Fitting a nanobody to an acidic, helical site on a bacterial killer protein

A surface that mixes carboxylates with hydrophobic side chains poses a chemical dilemma. Covering the hydrophobic groups is favorable, but it also strips water from the neighboring acids, which then need charged or hydrogen-bonding partners. The target here, a bacterial plasmid maintenance system killer protein, presents such a surface on a largely helical site. All structures and binding effects described here are computed, not measured.

The target sequence: MTEECVVRFEFKKKKIEALYTEEKNAHKYPDVVVDNFFDIMSVIDAAENEQELYPLKGLRFEKLSGRRGKEGQSSLRLNNQWRLIVVIKKDAQGKYILIIDIEDYH

The starting nanobody: QVQLQESGGGLVQPGGSLRLSCAASGFGSLKPNMSWVRQAPGEGREWVSSILVSFDATYYADSVKGRFTIARDNVKNTLYLLMDSLKSDDTAVYYCARMLNRNIVKSWGQGTQVTVSS

Computed backbone of the complex, before any changes:
Amino acid sequence: MTEECVVRFEFKKKKIEALYTEEKNAHKYPDVVVDNFFDIMSVIDAAENEQELYPLKGLRFEKLSGRRGKEGQSSLRLNNQWRLIVVIKKDAQGKYILIIDIEDYH
Amino acid sequence: QVQLQESGGGLVQPGGSLRLSCAASGFGSLKPNMSWVRQAPGEGREWVSSILVSFDATYYADSVKGRFTIARDNVKNTLYLLMDSLKSDDTAVYYCARMLNRNIVKSWGQGTQVTVSS
Repeated sequence: MTEECVVRFEFKKKKIEALYTEEKNAHKYPDVVVDNFFDIMSVIDAAENEQELYPLKGLRFEKLSGRRGKEGQSSLRLNNQWRLIVVIKKDAQGKYILIIDIEDYH
Repeated sequence: QVQLQESGGGLVQPGGSLRLSCAASGFGSLKPNMSWVRQAPGEGREWVSSILVSFDATYYADSVKGRFTIARDNVKNTLYLLMDSLKSDDTAVYYCARMLNRNIVKSWGQGTQVTVSS
């Protein structure tokens, strides 16, 4: 039995956590955004560390500009309009991904 | 939901090969993220393989790596599982499924029986 070396992730907002764990609040977003959220979460869940996300062009894992980027926020592409916002955090156990929110970038 | 239809199962000898198919019925389409799961008699369901079309990524359980290949034909809207070097431990009902995460299966097909017997 091999130890899984996967990146840890946590949710900042209970709304988004409930979406992931129970599929609650899904109607607050377009269906395609919810589908892509779960697809992105599957990629994150399979990754060994956050560095594996950068080469995946479809994700467009990019640091945000300005104040949000200086605060460490990055986005992952849900579609042309919507983004998943994350921050790479560090605690005593190492780095993890903090899932912040799903945002409409109109 | 019973909008997915698996086929291609059967009885095969150890070392043999099978190709499973899964199609969406009616006006539905396969989702970009699709999986194969299997259930042996008296056991829980076991994830086998997933394909994430949007990311050009495929994943496999350790028990099937190197022997099974998941594939998707978007023109035919069909998901495949190509199984080579079959073992008796692969005997199970195989389902194509839409999984939201490791714990939540949104929908399954009817299943197709694969029996590997010497």

Residues are numbered sequentially along each chain, not by an antibody scheme. Each mutant is made from and compared with the parent sequence, meaning the best design up to that point.

The first mutant has histidine in place of Asn33, a residue in the binder's CDR1 loop that only grazes target Asp39 and Ser42. The binder bearing histidine is predicted to stick less well than the parent sequence. No reliable bound arrangement emerges, so contacts cannot explain the loss, though the ring may be too bulky here.

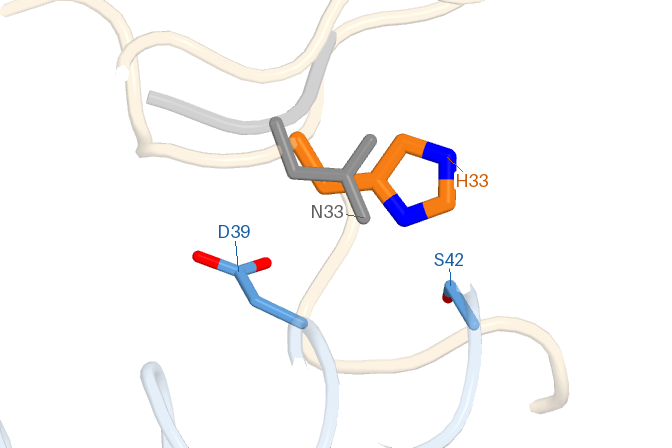
Histidine in place of Asn33, overlaid on the parent's pose near target Asp39 and Ser42, with the old side chain gray, the new one orange and target residues blue. Here and below, any dashes link polar atoms that lie close in one sampled model; some don't hold up in repeat predictions, and the text doesn't count them.

In CDR3, arginine goes in place of Leu100, which rests against target Glu23 and Phe38. This edit strengthens predicted binding and is carried forward. Arg100 keeps that packing, extends it to target Asp35, and forms salt bridges with Glu23 and Asp35. Its hydrocarbon stem probably stands in for leucine while its charged tip satisfies the acids. That apparently outweighs the loss of bridges from binder Lys31 to target Asp35 and from binder Arg102 to target Asp45.

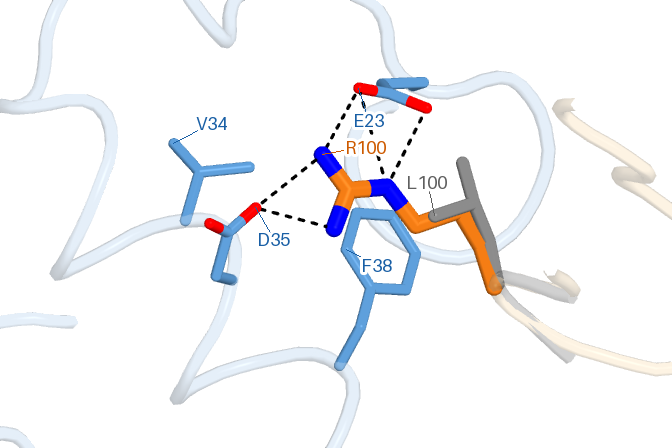
Arginine in place of Leu100, with target Glu23, Val34, Asp35 and Phe38.

Next comes histidine in place of Arg100, the residue now bridging target Glu23 and Asp35. This variant is modelled to engage the target far less strongly than the parent sequence. It has no dependable docking position. Histidine is shorter and mostly uncharged at neutral pH, so it probably cannot span these acids.

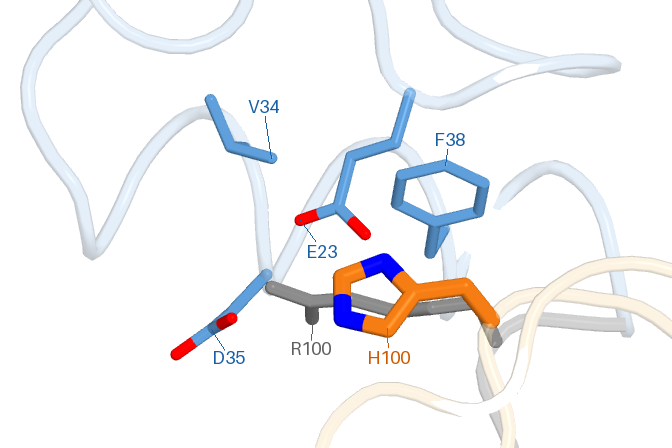
Histidine in place of Arg100, with target Glu23, Val34, Asp35 and Phe38.

Another CDR3 mutant has threonine in place of Ile104, which lies against target Thr21, Glu22, Glu23 and Phe38. The prediction is a large setback. The complex is too uncertain to interpret, but since threonine keeps isoleucine's branching while being smaller and polar, lost hydrophobic surface is a plausible cause.

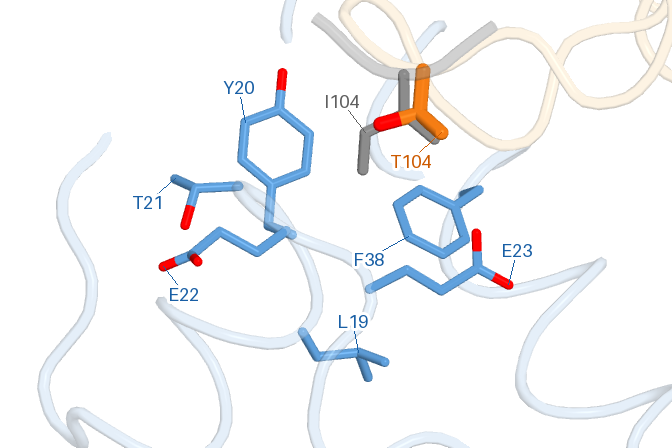
Threonine in place of Ile104, overlaid on the parent's pose, with target Leu19 through Glu23 and Phe38.

In CDR2, isoleucine goes in place of Leu52, which makes only glancing contact with target Asp39, Ser42 and Val43. The binder bearing isoleucine is expected to stick better, and it becomes the parent sequence. Ile52 packs against target Asp39, although binder Ile104 loses contact with target Thr21 and Phe38. Moving the branch closer to the backbone may put the same hydrophobic volume where the helix can meet it.

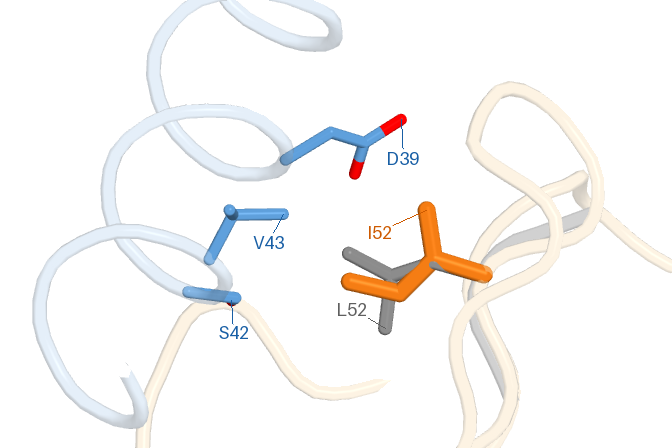
Isoleucine in place of Leu52, with target Asp39, Ser42 and Val43.

Threonine then goes in place of Ile52, the side chain resting on target Asp39. This edit greatly weakens computed binding. No trustworthy placement results, so any reason is a guess, but branching near the backbone seems insufficient without nonpolar bulk.

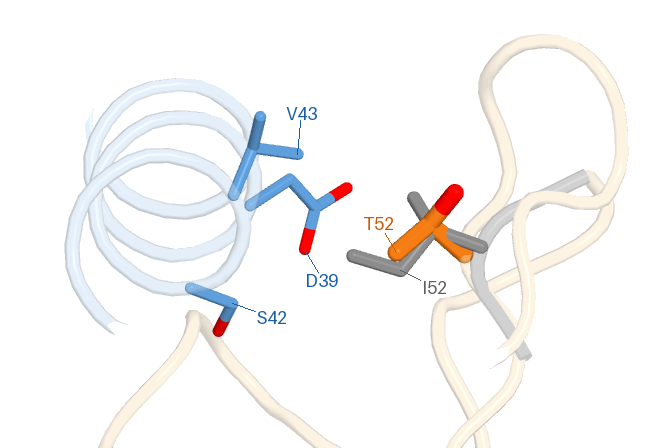
Threonine in place of Ile52, overlaid on the parent's pose, with target Asp39, Ser42 and Val43.

Back in CDR3, leucine goes in place of Ile104, which now leans on target Glu22. This variant is predicted to engage the target about as strongly as the parent sequence, which is retained. Leu104 also leans on Glu22, while binder Arg102 regains its bridge to target Asp45 and binder Arg100 stops packing against target Asp35. Taken with the threonine result, this suggests that size and hydrophobicity matter more here than exact shape.

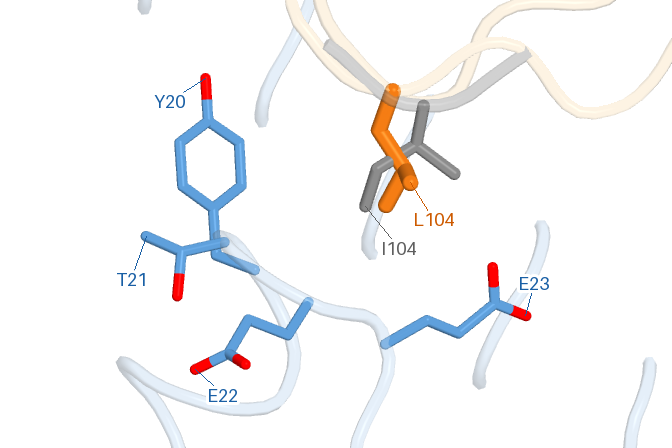
Leucine in place of Ile104, with target Tyr20, Thr21, Glu22 and Glu23.

The next mutant has glycine in place of Asn101, a CDR3 residue that sits against target Tyr20 and hydrogen-bonds to its backbone. The modelled result is a large setback. Gly101 leaves Tyr20 and merely brushes target Phe38 and Ser42, and binder Arg100 shifts its packing from target Glu23 and Asp35 toward Val34. Removing the side chain probably both costs a contact and loosens the loop.

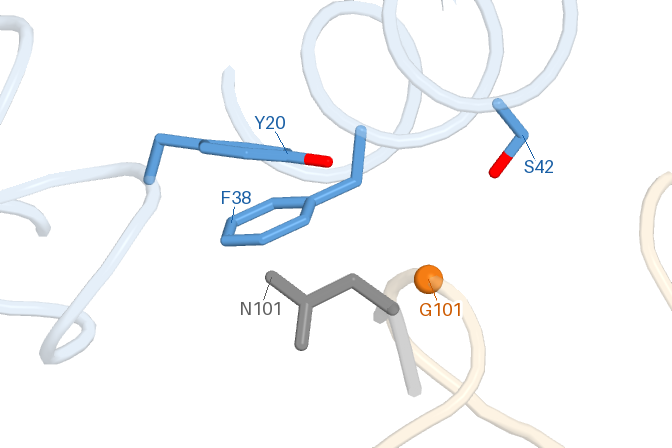
Glycine in place of Asn101, with target Tyr20, Phe38 and Ser42.

In CDR2, leucine goes in place of Phe55, whose ring covers target Asp39, Ile40, Val43, Gly58 and Leu59. The binder bearing leucine is predicted to stick about as well as the parent sequence, so phenylalanine stays. Leu55 still reaches target Asp39, Gly58 and Leu59, suggesting that this patch accepts a sizeable hydrophobic group without requiring an aromatic one.

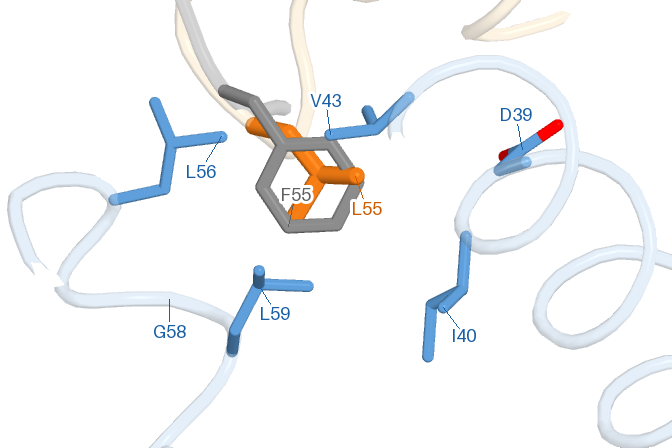
Leucine in place of Phe55, with target Asp39, Ile40, Val43, Leu56, Gly58 and Leu59.

At the base of CDR3, lysine goes in place of Arg98, which forms a salt bridge with target Asp35. This edit sharply weakens predicted binding. Lys98 holds no lasting contact with the target, and binder Asn33 loses a hydrogen bond to target Asp39. The charge is unchanged, so arginine's reach or its flat guanidinium group may be what counts, perhaps partly by organizing nearby binder residues.

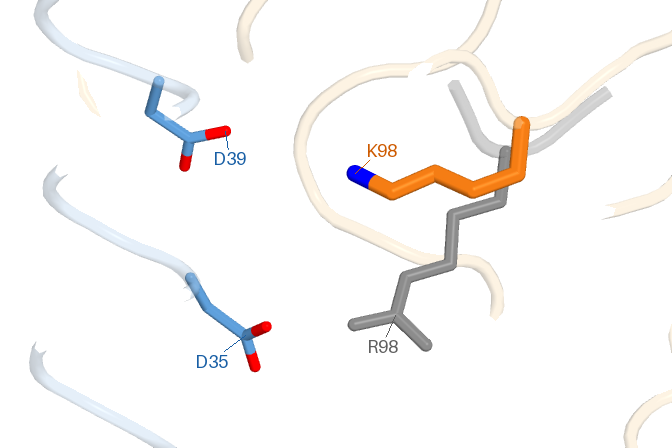
Lysine in place of Arg98, with target Asp35 and Asp39.

Another mutant puts leucine back in place of Arg100, which pairs with target Glu23 and Asp35 and lies along Phe38. This variant is computed to engage the target far less strongly than the parent sequence. Leu100 still touches Glu23 and Phe38 but cannot form salt bridges, which likely leaves the acids poorly compensated.

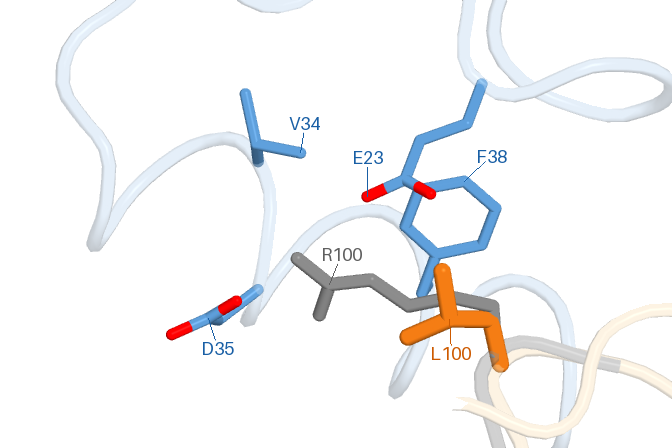
Leucine in place of Arg100, with target Glu23, Val34, Asp35 and Phe38.

Isoleucine in place of Arg100 replaces the same partner of target Glu23, Asp35 and Phe38. In the prediction, this is a large setback. Ile100 packs much as leucine does, and binder Asn33 loses its hydrogen bond to target Asp39. A different hydrocarbon shape seems no substitute for the missing charge.

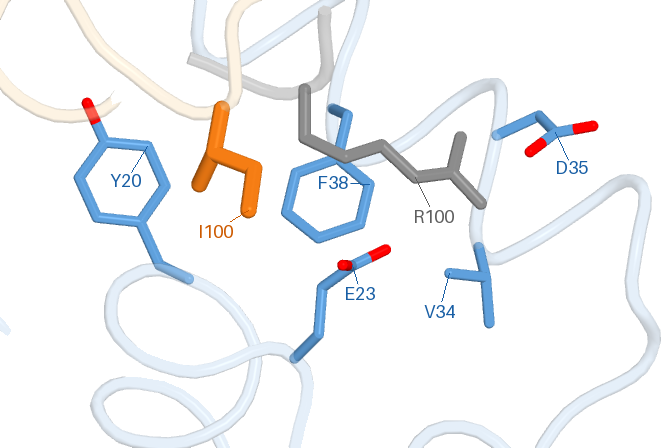
Isoleucine in place of Arg100, with target Tyr20, Glu23, Val34, Asp35 and Phe38.

In CDR1, glycine goes in place of Pro32, which only skims target Asp39. The binder bearing glycine is predicted to stick better than the parent sequence, and the edit is kept. Gly32 itself hardly meets the target, but binder Ile52 adds packing against target Ser42 and Val43, and binder Ser54 gains a hydrogen bond to Asp39. A freer backbone may let CDR2 settle onto the helix. Meanwhile binder Asn33 loses its bond to Asp39 and binder Arg98 its bridge to target Asp35, so that bridge alone may not explain the earlier preference for arginine over lysine.

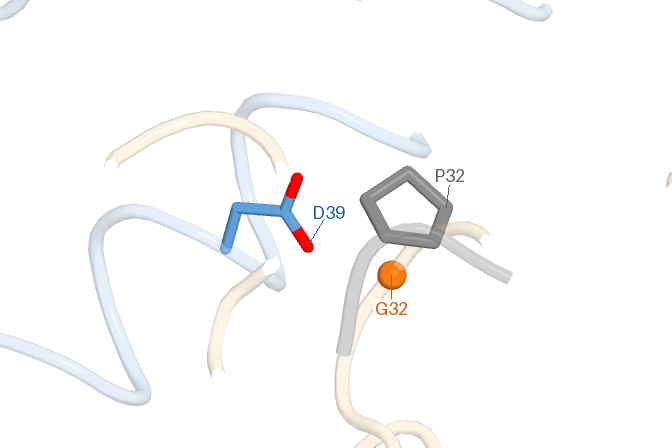
Glycine in place of Pro32, with the earlier binder overlaid on the new pose near target Asp39.

Glutamine now goes in place of Arg100, which bridges target Glu23 and Asp35, packs against Glu23 and Phe38, and hydrogen-bonds through its backbone to target Ser42. This edit weakens modelled binding. Gln100 hydrogen-bonds to Glu23 and stays against Phe38, but offers Asp35 nothing. A neutral amide appears to do only part of arginine's job.

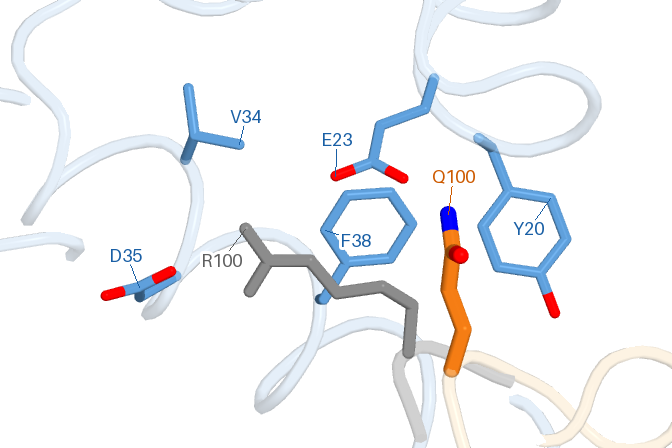
Glutamine in place of Arg100, with target Tyr20, Glu23, Val34, Asp35 and Phe38.

A CDR2 mutant has aspartate in place of Ser54, a hydrogen-bond partner of target Asp39. This variant is expected to engage the target less strongly than the parent sequence. Asp54 brings its negative charge close to that of Asp39, probably trading a favorable bond for repulsion.

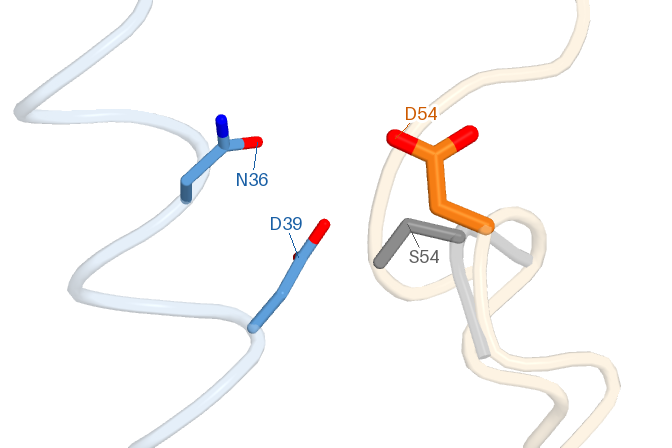
Aspartate in place of Ser54, with target Asn36 and Asp39.

In CDR3, asparagine goes in place of Lys106, which forms a salt bridge with target Glu23. The computed change is roughly neutral, and lysine stays. Asn106 has no persistent target contact, while a bridge appears between binder Lys65 and target Glu48. The lost pairing may matter little because binder Arg100 already attends to Glu23, or the new one may offset it.

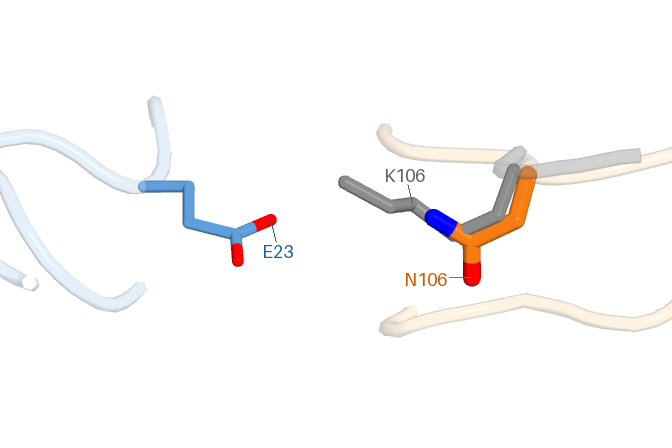
Asparagine in place of Lys106, with target Glu23.

Serine goes in place of Asn101, the binder residue that rests on target Tyr20 and bonds to its backbone. The binder bearing serine is predicted to stick about as well as the parent sequence, which remains unchanged. Ser101 keeps the packing without the hydrogen bond. Set beside the glycine result, this suggests that having a side chain against Tyr20 matters more than the bond.

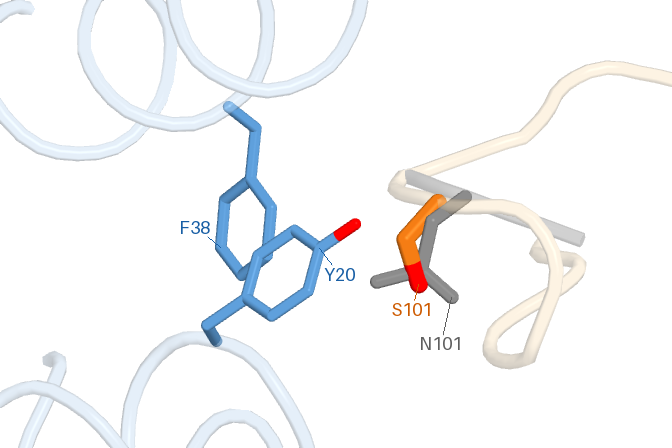
Serine in place of Asn101, with target Tyr20 and Phe38.

In CDR2, valine goes in place of Phe55, which spreads over target Asp39, Ile40, Val43, Gly58 and Leu59. This edit weakens predicted binding. Val55 makes only faint contact with target Val43 and Leu59, and is probably too short for a patch that leucine can still reach.

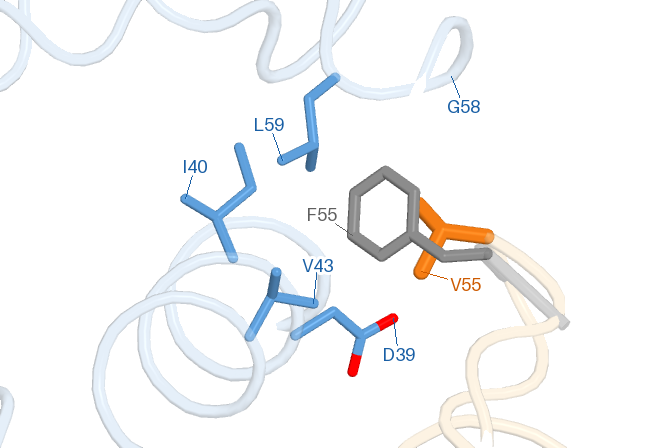
Valine in place of Phe55, with target Asp39, Ile40, Val43, Gly58 and Leu59.

The best design overall combines glycine in place of Pro32, isoleucine in place of Leu52 and arginine in place of Leu100. Its predicted binding is far better than that of the starting nanobody, and its interface is modelled with confidence.

Its sequence: QVQLQESGGGLVQPGGSLRLSCAASGFGSLKGNMSWVRQAPGEGREWVSSIIVSFDATYYADSVKGRFTIARDNVKNTLYLLMDSLKSDDTAVYYCARMRNRNIVKSWGQGTQVTVSS

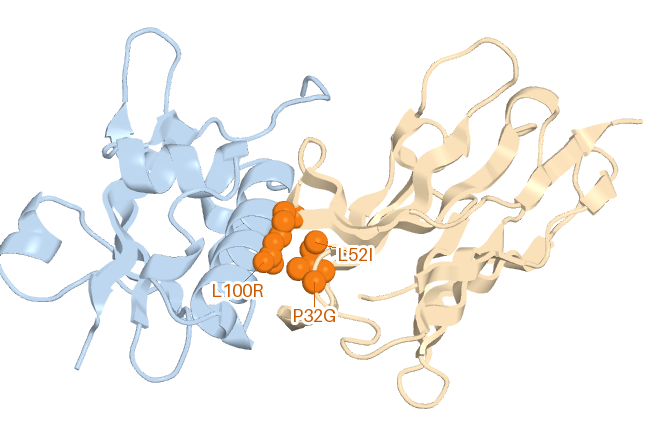
The whole final complex, with the target pale blue, the binder pale orange and the changed residues Gly32, Ile52 and Arg100 as orange spheres.

For this target, the predictions favor a binder that pairs with the acids while covering the nonpolar surface beside them. The clearest preference is for arginine at binder position 100, serving target Glu23, Asp35 and Phe38 together. Hydrophobic packing comes from isoleucine at binder position 52, phenylalanine or leucine at 55, and isoleucine or leucine at 104. Small polar residues suit the positions in between: asparagine at 33 near target Ser42, serine at 54 facing target Asp39, and asparagine or serine at 101 against target Tyr20. Glycine is preferred to proline at binder position 32 and arginine to lysine at 98, possibly for their effects on loop shape, whereas the charge at 106 appears dispensable.

The predictions disfavor neutral or shorter replacements at binder position 100, a carboxylate facing target Asp39, and histidine at binder position 33. They also argue against trimming the binder's packing side chains too far, as with threonine at 52 or 104, valine at 55 and glycine at 101.